An arginine in a surface loop marks the site that a small helical binder is modelled to occupy on this target, a C_GCAxxG_C_C family protein from Porcincola intestinalis.

Target sequence: MSKYLERSKALRNDPNVHYNCAQAVLMAFCEEKGLSSQMAADLTANFGSGMRIGGVCGAMSGGLLVLGLYGISDTGTVMSYWKQFQQSHDGMTQCRDLLRVNAEKGAPKKQHCDNMVYEAVRLTENLLRDAGKIA

Starting binder: GEAARRESERNLHEFRIALVDIMEALMPNGIPVNNEIDAIADQEEEKVLQAAKKGLTKAQLEAAIEELKRLIEEAVKRLMAQ

Here is the predicted structure of the unmutated complex.
């Protein structure tokens, strides 16, 4: 298990603080690039629950923030990022749609959101490694 | 028994749908979901999941939905008071 995935799991299972999906993704990587955990949490406070209004999944937004933190904004990488997420989720990107489909499948909300975080961390980590940004 | 277990599973499923309905109702009303509201939804679903393991009745389902609504309403009041 990568250190980034371990960090995101620790954040999502924190017994004292409920970190949102975007916080858990960005905070898993942030200190490696000199962004404090407090600053990362503040930057992502409004990205949970689909930008707080059921919009784009916070885990997906968080992964984009990580890519930017490591200096990645080229169209090819961003297109690959979105294609991989959309392939895994029947083309859905919106928090409200993902949550409704998950509930219709009879699965718990917390587990769904945790799994989205872990998927975003794994995908982002792979893209960072492919770009030579991490070992 | 089997019938009671299936009824419990149907009631748990109905709670999950109600939870999503309650959360979605906040969004078009311009009420941005914060970490507290999201945590309440997670915590109340966990309580209902544990109750369902022991046999979730329709009366318990209705009570759980009403408790979720009450907790969300209180959290919204705190959010709007900021």
């Amino acid at each position: 298990m990568s250190k980034y995935l371990e960090r995101s799991k620790a954040l999502r299972n924190d017994p004292n603080v409920h970190y949102n999906c975007a916080q858990a993704v960005l905070m898993a990587f942030c200190e490696e690039k000199g962004l404090s955990s407090q600053m990362a949490a503040d930057l992502t406070a409004n990205f949970g629950s689909g930008m707080r209004i059921g919009g784009v999944c916070g885990a997906m937004s968080g992964g984009l923030l990580v890519l930017g933190l490591y200096g990645i904004s080229d169209t090819g990488t961003v297109m690959s990022y979105w294609k991989q997420f959309q392939q895994s989720h029947d083309g859905m990107t919106q928090c409200r749609d993902l949550l409704r489909v998950n509930a219709e499948k009879g699965a718990p909300k917390k587990q769904h959101c945790d799994n989205m975080v872990y998927e975003a961390v794994r995908l982002t980590e792979n893209l960072l490694r492919d770009a030579g940004k991490i070992a | 028994g089997e019938a009671a277990r299936r009824e419990s599973e149907r009631n748990l499923h109905e709670f999950r749908i109600a939870l999503v309905d309650i959360m979605e109702a906040l969004m078009p009303n311009g009420i941005p979901v914060n970490n507290e509201i999201d945590a309440i939804a997670d915590q109340e679903e966990e309580k209902v999941l544990q109750a369902a393991k022991k046999g979730l009745t329709k009366a318990q389902l209705e009570a759980a939905i009403e408790e979720l609504k009450r907790l969300i309403e209180e959290a919204v009041k705190r959010l709007m008071a900021q």

All structures and binding outcomes here are computed, and none is measured at the bench. Every mutation is in the binder, and each mutant is compared with the parent, meaning the best design so far.

Problem: In your opinion, does H13L push the binder's predicted affinity up or down?

Solution: Down, and by a lot. In the binder's first helix, H13 rests against the target's E104, and leucine does the same. The binder's E45 even gains contacts with target K109 and K110, so the contacts do not explain the drop. Possibly this spot needs a side chain able to hydrogen bond.

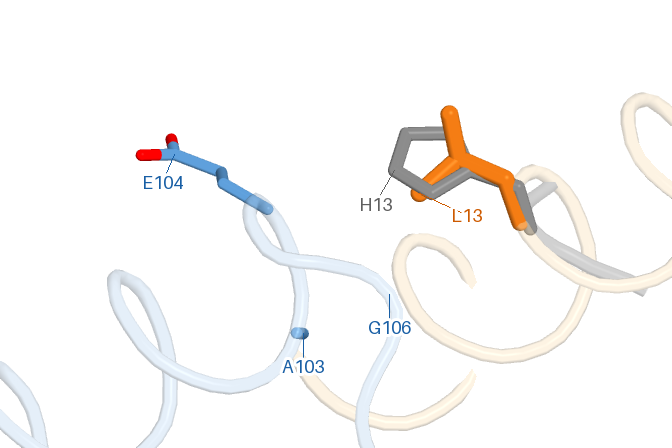
H13L is shown near target A103, E104 and G106, with the old side chain gray, the new one orange and target residues blue. The close-ups each come from a single predicted structure, whose polar contacts are dashed; the description keeps to bonds found in a majority of the models.

Problem: Is the R16I+A39R+E45K mutant predicted to outperform the parent at binding?

Solution: No, it underperforms badly, and no reliable bound structure emerges. In the parent, R16 hydrogen bonds to the backbone of target G106 and lies along G106, A107 and P108. On the binder's second helix, A39 touches target H18, while E45 meets P108 and the backbone of K109. Isoleucine cannot make arginine's hydrogen bond, and two new positive charges may be unwelcome near the target's lysines, but the three effects cannot be separated.

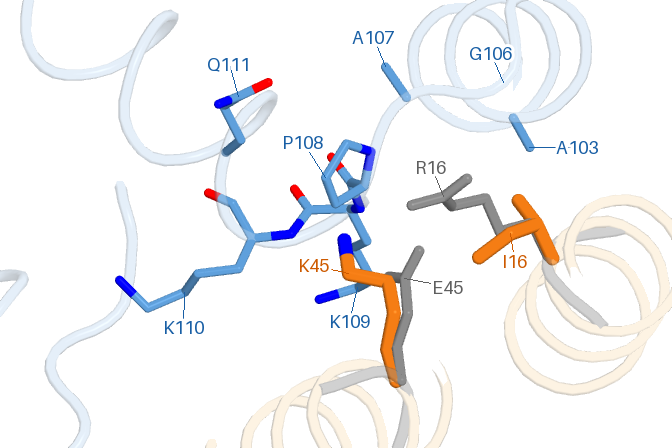
R16I and E45K are shown near target G106 to K110, with the mutant laid onto the parent's pose.

Problem: Does P32V reduce predicted binding to the target?

Solution: Yes, it reduces it. Position 32 lies in the loop between the binder's first two helices, and either side chain leans on the target's loop arginine, R52. With that contact unchanged, one guess is that proline's rigidity helps position the neighbouring V33 for its backbone hydrogen bonds to R52.

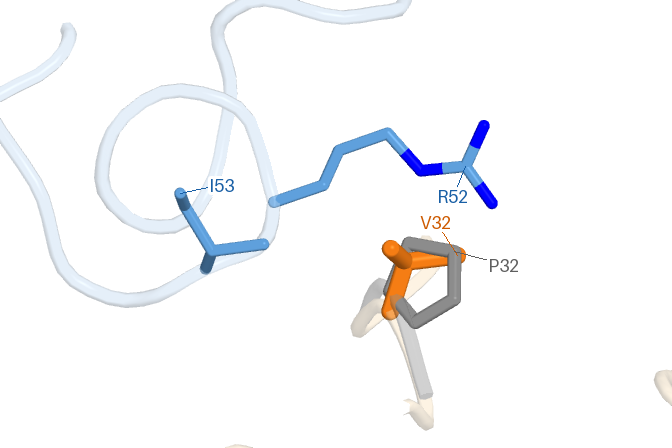
P32V is shown beside target R52 and I53.

Problem: How does E24I+D38N+E45D fare against the parent in predicted binding?

Solution: It fares worse. I24 lies against target R96 and R100 but lacks E24's salt bridge to R100. N38 exchanges D38's contacts with target H18 and its salt bridge to K109 for hydrogen bonds to S49 and K109. The shorter D45 hardly reaches target P108 and loses the bond to the K109 backbone. Any of these losses could contribute.

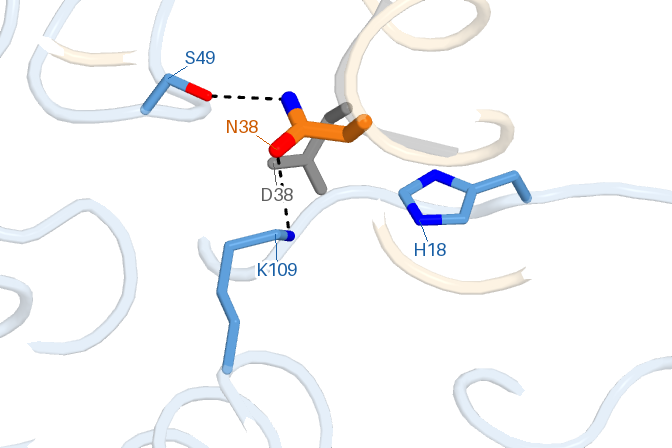
D38N is shown with target H18, S49 and K109.

Problem: Which way would you expect N34H+A39S+D42Y to move the computed affinity?

Solution: Sharply down. H34 only grazes target R52, as N34 does, and S39 keeps alanine's contact with H18. Y42 hydrogen bonds to target R12 and lies against H18, K109 and K110, but gives up D42's salt bridge to K109. The binder's D38 also loses its hydrogen bond to H18. The missing charge is a plausible cause, though it is not tested alone.

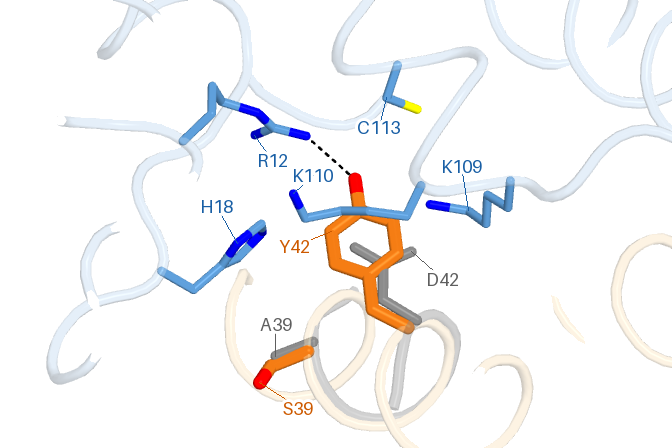
D42Y and A39S are shown among target R12, H18, K109 and K110.

Problem: Does V20N+N34D+N35D beat the parent in modelled binding?

Solution: No, they perform about alike. Binder residue 20 shifts its contact from target R100 to A103, and D34 forms a salt bridge with R52. At the start of the second helix, N35 hydrogen bonds to target N20, Q23 and the backbone of H18, whereas D35 keeps only the bond to N20. The gain and the losses may cancel.

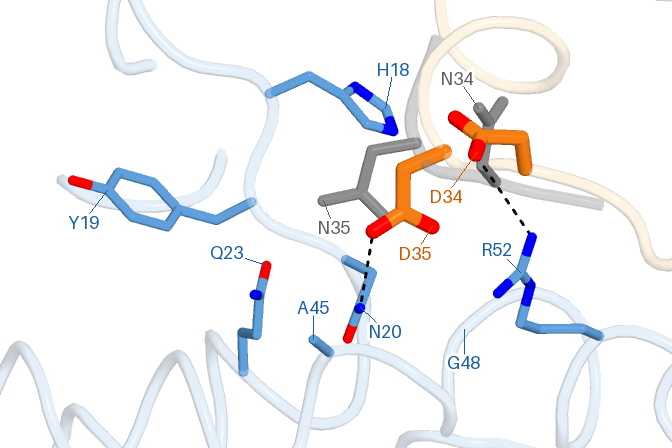
N35D and N34D are shown with target H18, N20, Q23 and R52.

Problem: Is V20Y predicted to weaken binding?

Solution: Yes, it weakens it. Valine touches target R100, while tyrosine spreads over L99, R100 and A103 and hydrogen bonds to the backbone of R96. However, the binder's D21 and E24 both lose their salt bridges to R100. The bulky ring seems to disrupt charge pairs worth more than the contacts it adds.

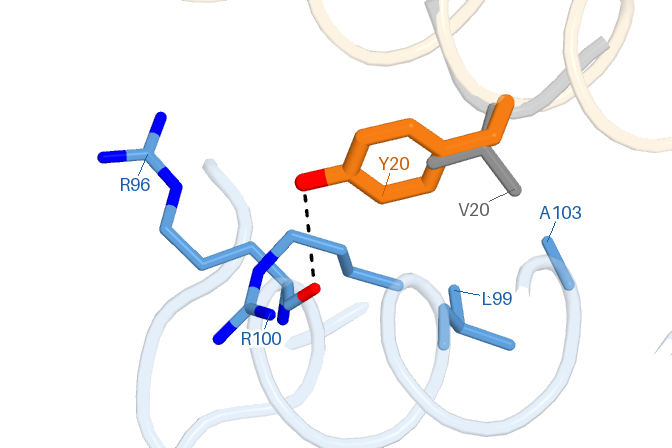
V20Y is shown against target R96, L99, R100 and A103.

Problem: How does M27W+A39W+Q60A compare with the parent in predicted binding?

Solution: It fares better and becomes the parent. W27, late in the first helix, keeps methionine's contacts with target I53 and G54, reaches R96 and hydrogen bonds to the backbone of R52. W39 covers target P15, N16, V17 and H18, where alanine meets only H18. Position 60, in the third helix, has no lasting target contact either way. The broad rings probably help by covering more surface, but the credit belongs to the set.

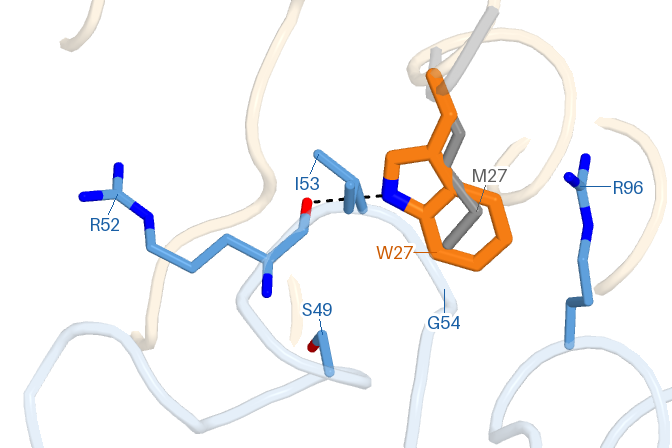
M27W is shown with target S49, R52, I53, G54 and R96.

Problem: Do you think W39T sends the predicted affinity up or down?

Solution: Down. Threonine only brushes target H18, leaving the rest of the stretch from P15 uncovered. The binder's N35 also loses its hydrogen bonds to target N20 and Q23, and P32 loses its backbone bond to R52. This single mutation suggests that the large ring matters, perhaps partly by steadying nearby contacts.

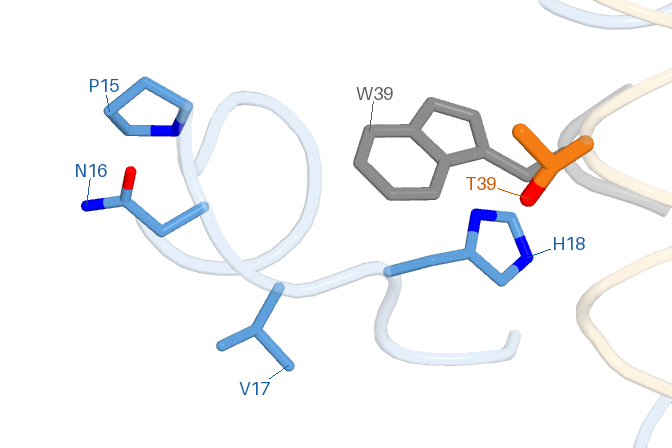
W39T is shown beside target P15, N16, V17 and H18.

Problem: Is the N34R mutant expected to outperform the parent?

Solution: No, it falls far short. N34 in the binder's loop scarcely meets target R52, but arginine presses against it, bringing two positive charges together. The binder's D38 loses hold of target H18, and P32 loses its backbone bond to R52. Repulsion is the likely cause, consistent with the earlier tolerated mutant carrying a negative D34.

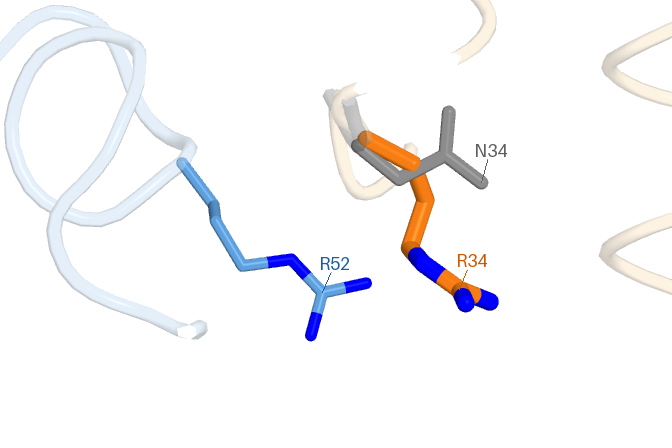
N34R is shown next to target R52.

Problem: Does V20Q reduce modelled binding?

Solution: No, binding holds, and the parent stays. Glutamine extends valine's contact with target R100 to L99 and A103, while the binder's W39 and D38 shed some packing elsewhere. Unlike tyrosine, it leaves the R100 salt bridges intact, which may be why it is tolerated.

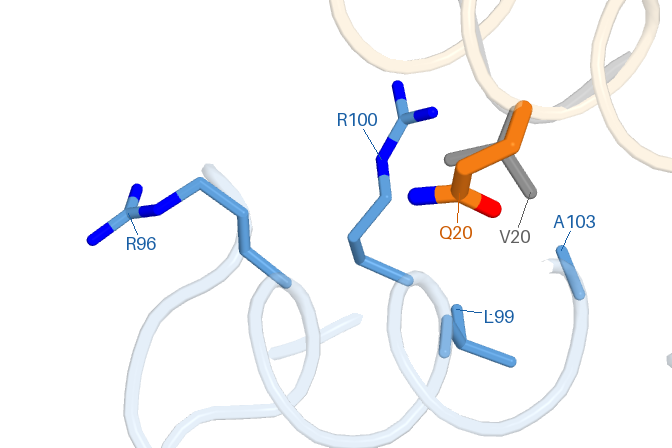
V20Q is shown against target R96, L99, R100 and A103.

Problem: Briefly, how is N35H+D42N+L79I predicted to fare against the parent?

Solution: It fares much worse. H35 loses all of asparagine's hydrogen bonds and only skims target H18. N42 still touches target K110, but its link to K109 is a neutral hydrogen bond in place of a salt bridge. I79, in the third helix, loses leucine's faint contact with target R52. Both mutants that remove the charge at 42 do poorly, though each carries other mutations.

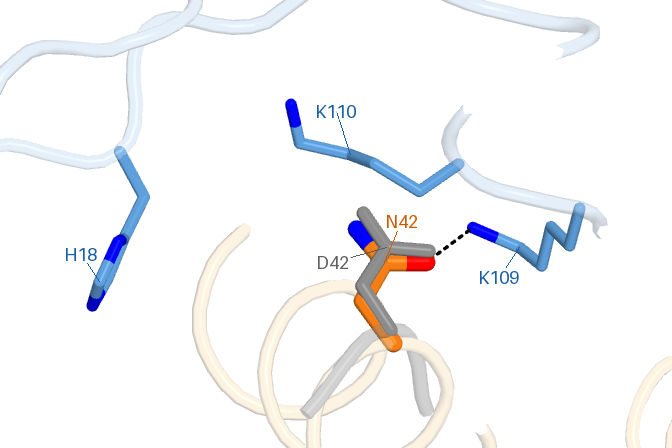
D42N is shown with target H18, K109 and K110.

Problem: What is your guess for L49E, does predicted affinity go up or down?

Solution: Up, and this mutant becomes the parent. In the binder's second helix, L49 has no persistent target contact, and glutamate only just reaches target P108. So light a touch does not explain the gain. An added negative charge may suit the nearby target K109 and K110, although no salt bridge appears.

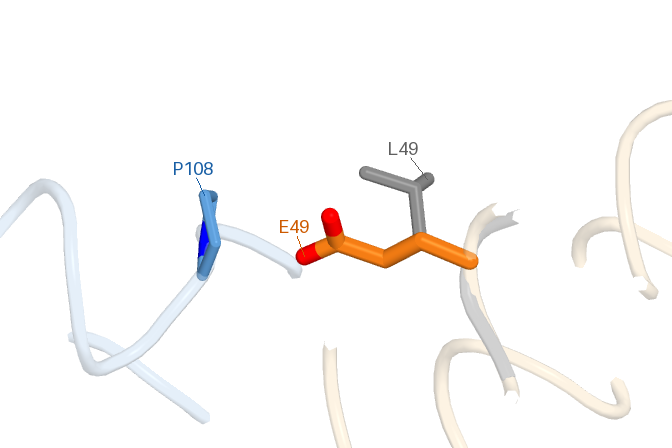
L49E is shown near target P108.

Problem: Does I31Y+N34M+N35D outdo the parent in computed binding?

Solution: No, it underperforms. Y31 loses isoleucine's marginal contact with target R52, while M34 settles against that arginine more fully than asparagine does. D35 again keeps only the hydrogen bond to target N20, and the binder's V33 loses one backbone bond to R52. Unlike the earlier N35D mutant, this one has no salt bridge from position 34, which might otherwise compensate.

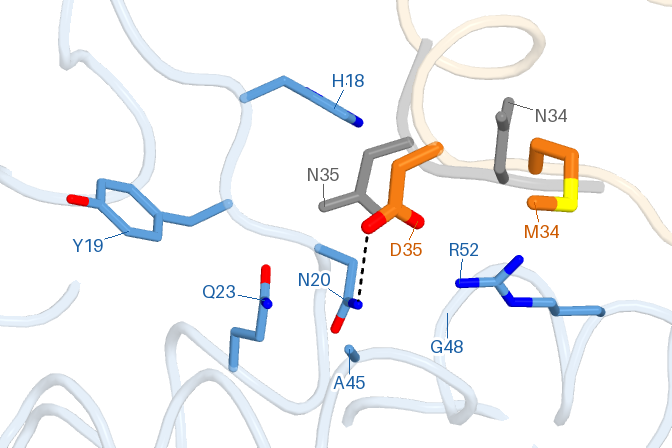
N35D and N34M are shown with target H18, N20, Q23 and R52.

Problem: Does P28D lower predicted binding to the target?

Solution: No, it raises it, and P28D joins the parent. At the end of the binder's first helix, proline makes no regular target contact, whereas aspartate forms a salt bridge with target R96. The neighbouring W27 also gains contact with target S49. The new charge pair is the likeliest source of the gain.

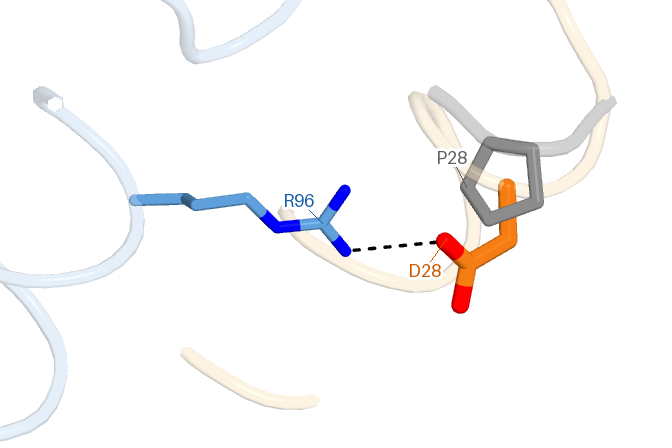
P28D is shown with target R96.

Problem: How would you sum up the predicted binding of E24H+V33L+D38Q relative to the parent?

Solution: It fares about equally, so the parent stays. H24 replaces the salt bridge to target R100 with hydrogen bonds and packing at both R96 and R100. L33 loses valine's contact with target S49 but keeps the backbone bonds to R52. Q38 gives up target H18 and the K109 salt bridge, hydrogen bonding to S49 and K109 instead. Polar replacements can apparently make up for these two salt bridges, at least in this combination.

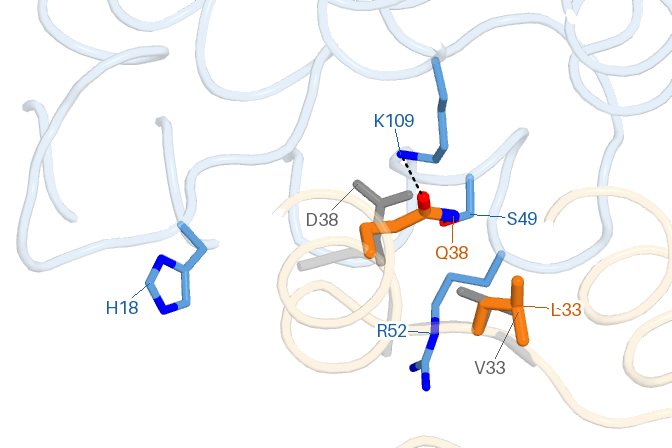
D38Q and V33L are shown with target H18, S49, R52 and K109.

The best design carries M27W+P28D+A39W+L49E+Q60A. It is predicted to bind far better than the starting binder, and its interface is modelled with confidence.

Best design: GEAARRESERNLHEFRIALVDIMEALWDNGIPVNNEIDWIADQEEEKVEQAAKKGLTKAALEAAIEELKRLIEEAVKRLMAQ

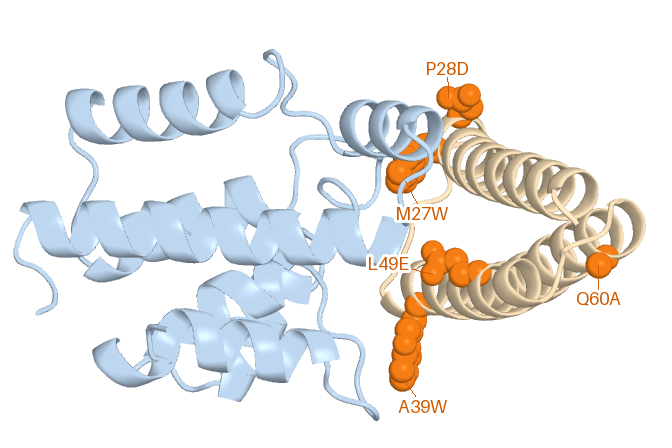
The whole final complex is shown with the target pale blue, the binder pale orange and the side chains that differ from the start as orange spheres.

The predictions favor a binder that meets this target's positive charges with acidic side chains. Binder D21 and E24 pair with target R100, D28 with R96, and D38 and D42 with K109, with E45 and E49 adding negative charge near P108. Positions 24 and 38 accept histidine and glutamine in one combination, while no mutant lacking D42 holds up.

They also favor tryptophan at binder position 39, over target N16 to H18, and, on less direct evidence, at 27, against I53 and G54. Binder H13 and R16 supply hydrogen bonds to the target backbone between A103 and G106. P32 and V33 hold target R52 through their backbones, and N35 bonds to target H18, N20 and Q23. Binder position 20 suits a modest side chain such as valine or glutamine.

The models disfavor a positive charge at binder position 34 facing target R52, and a tyrosine at 20 that disrupts the R100 salt bridges. They also argue against leucine at 13, valine at 32 and shrinking W39 to threonine.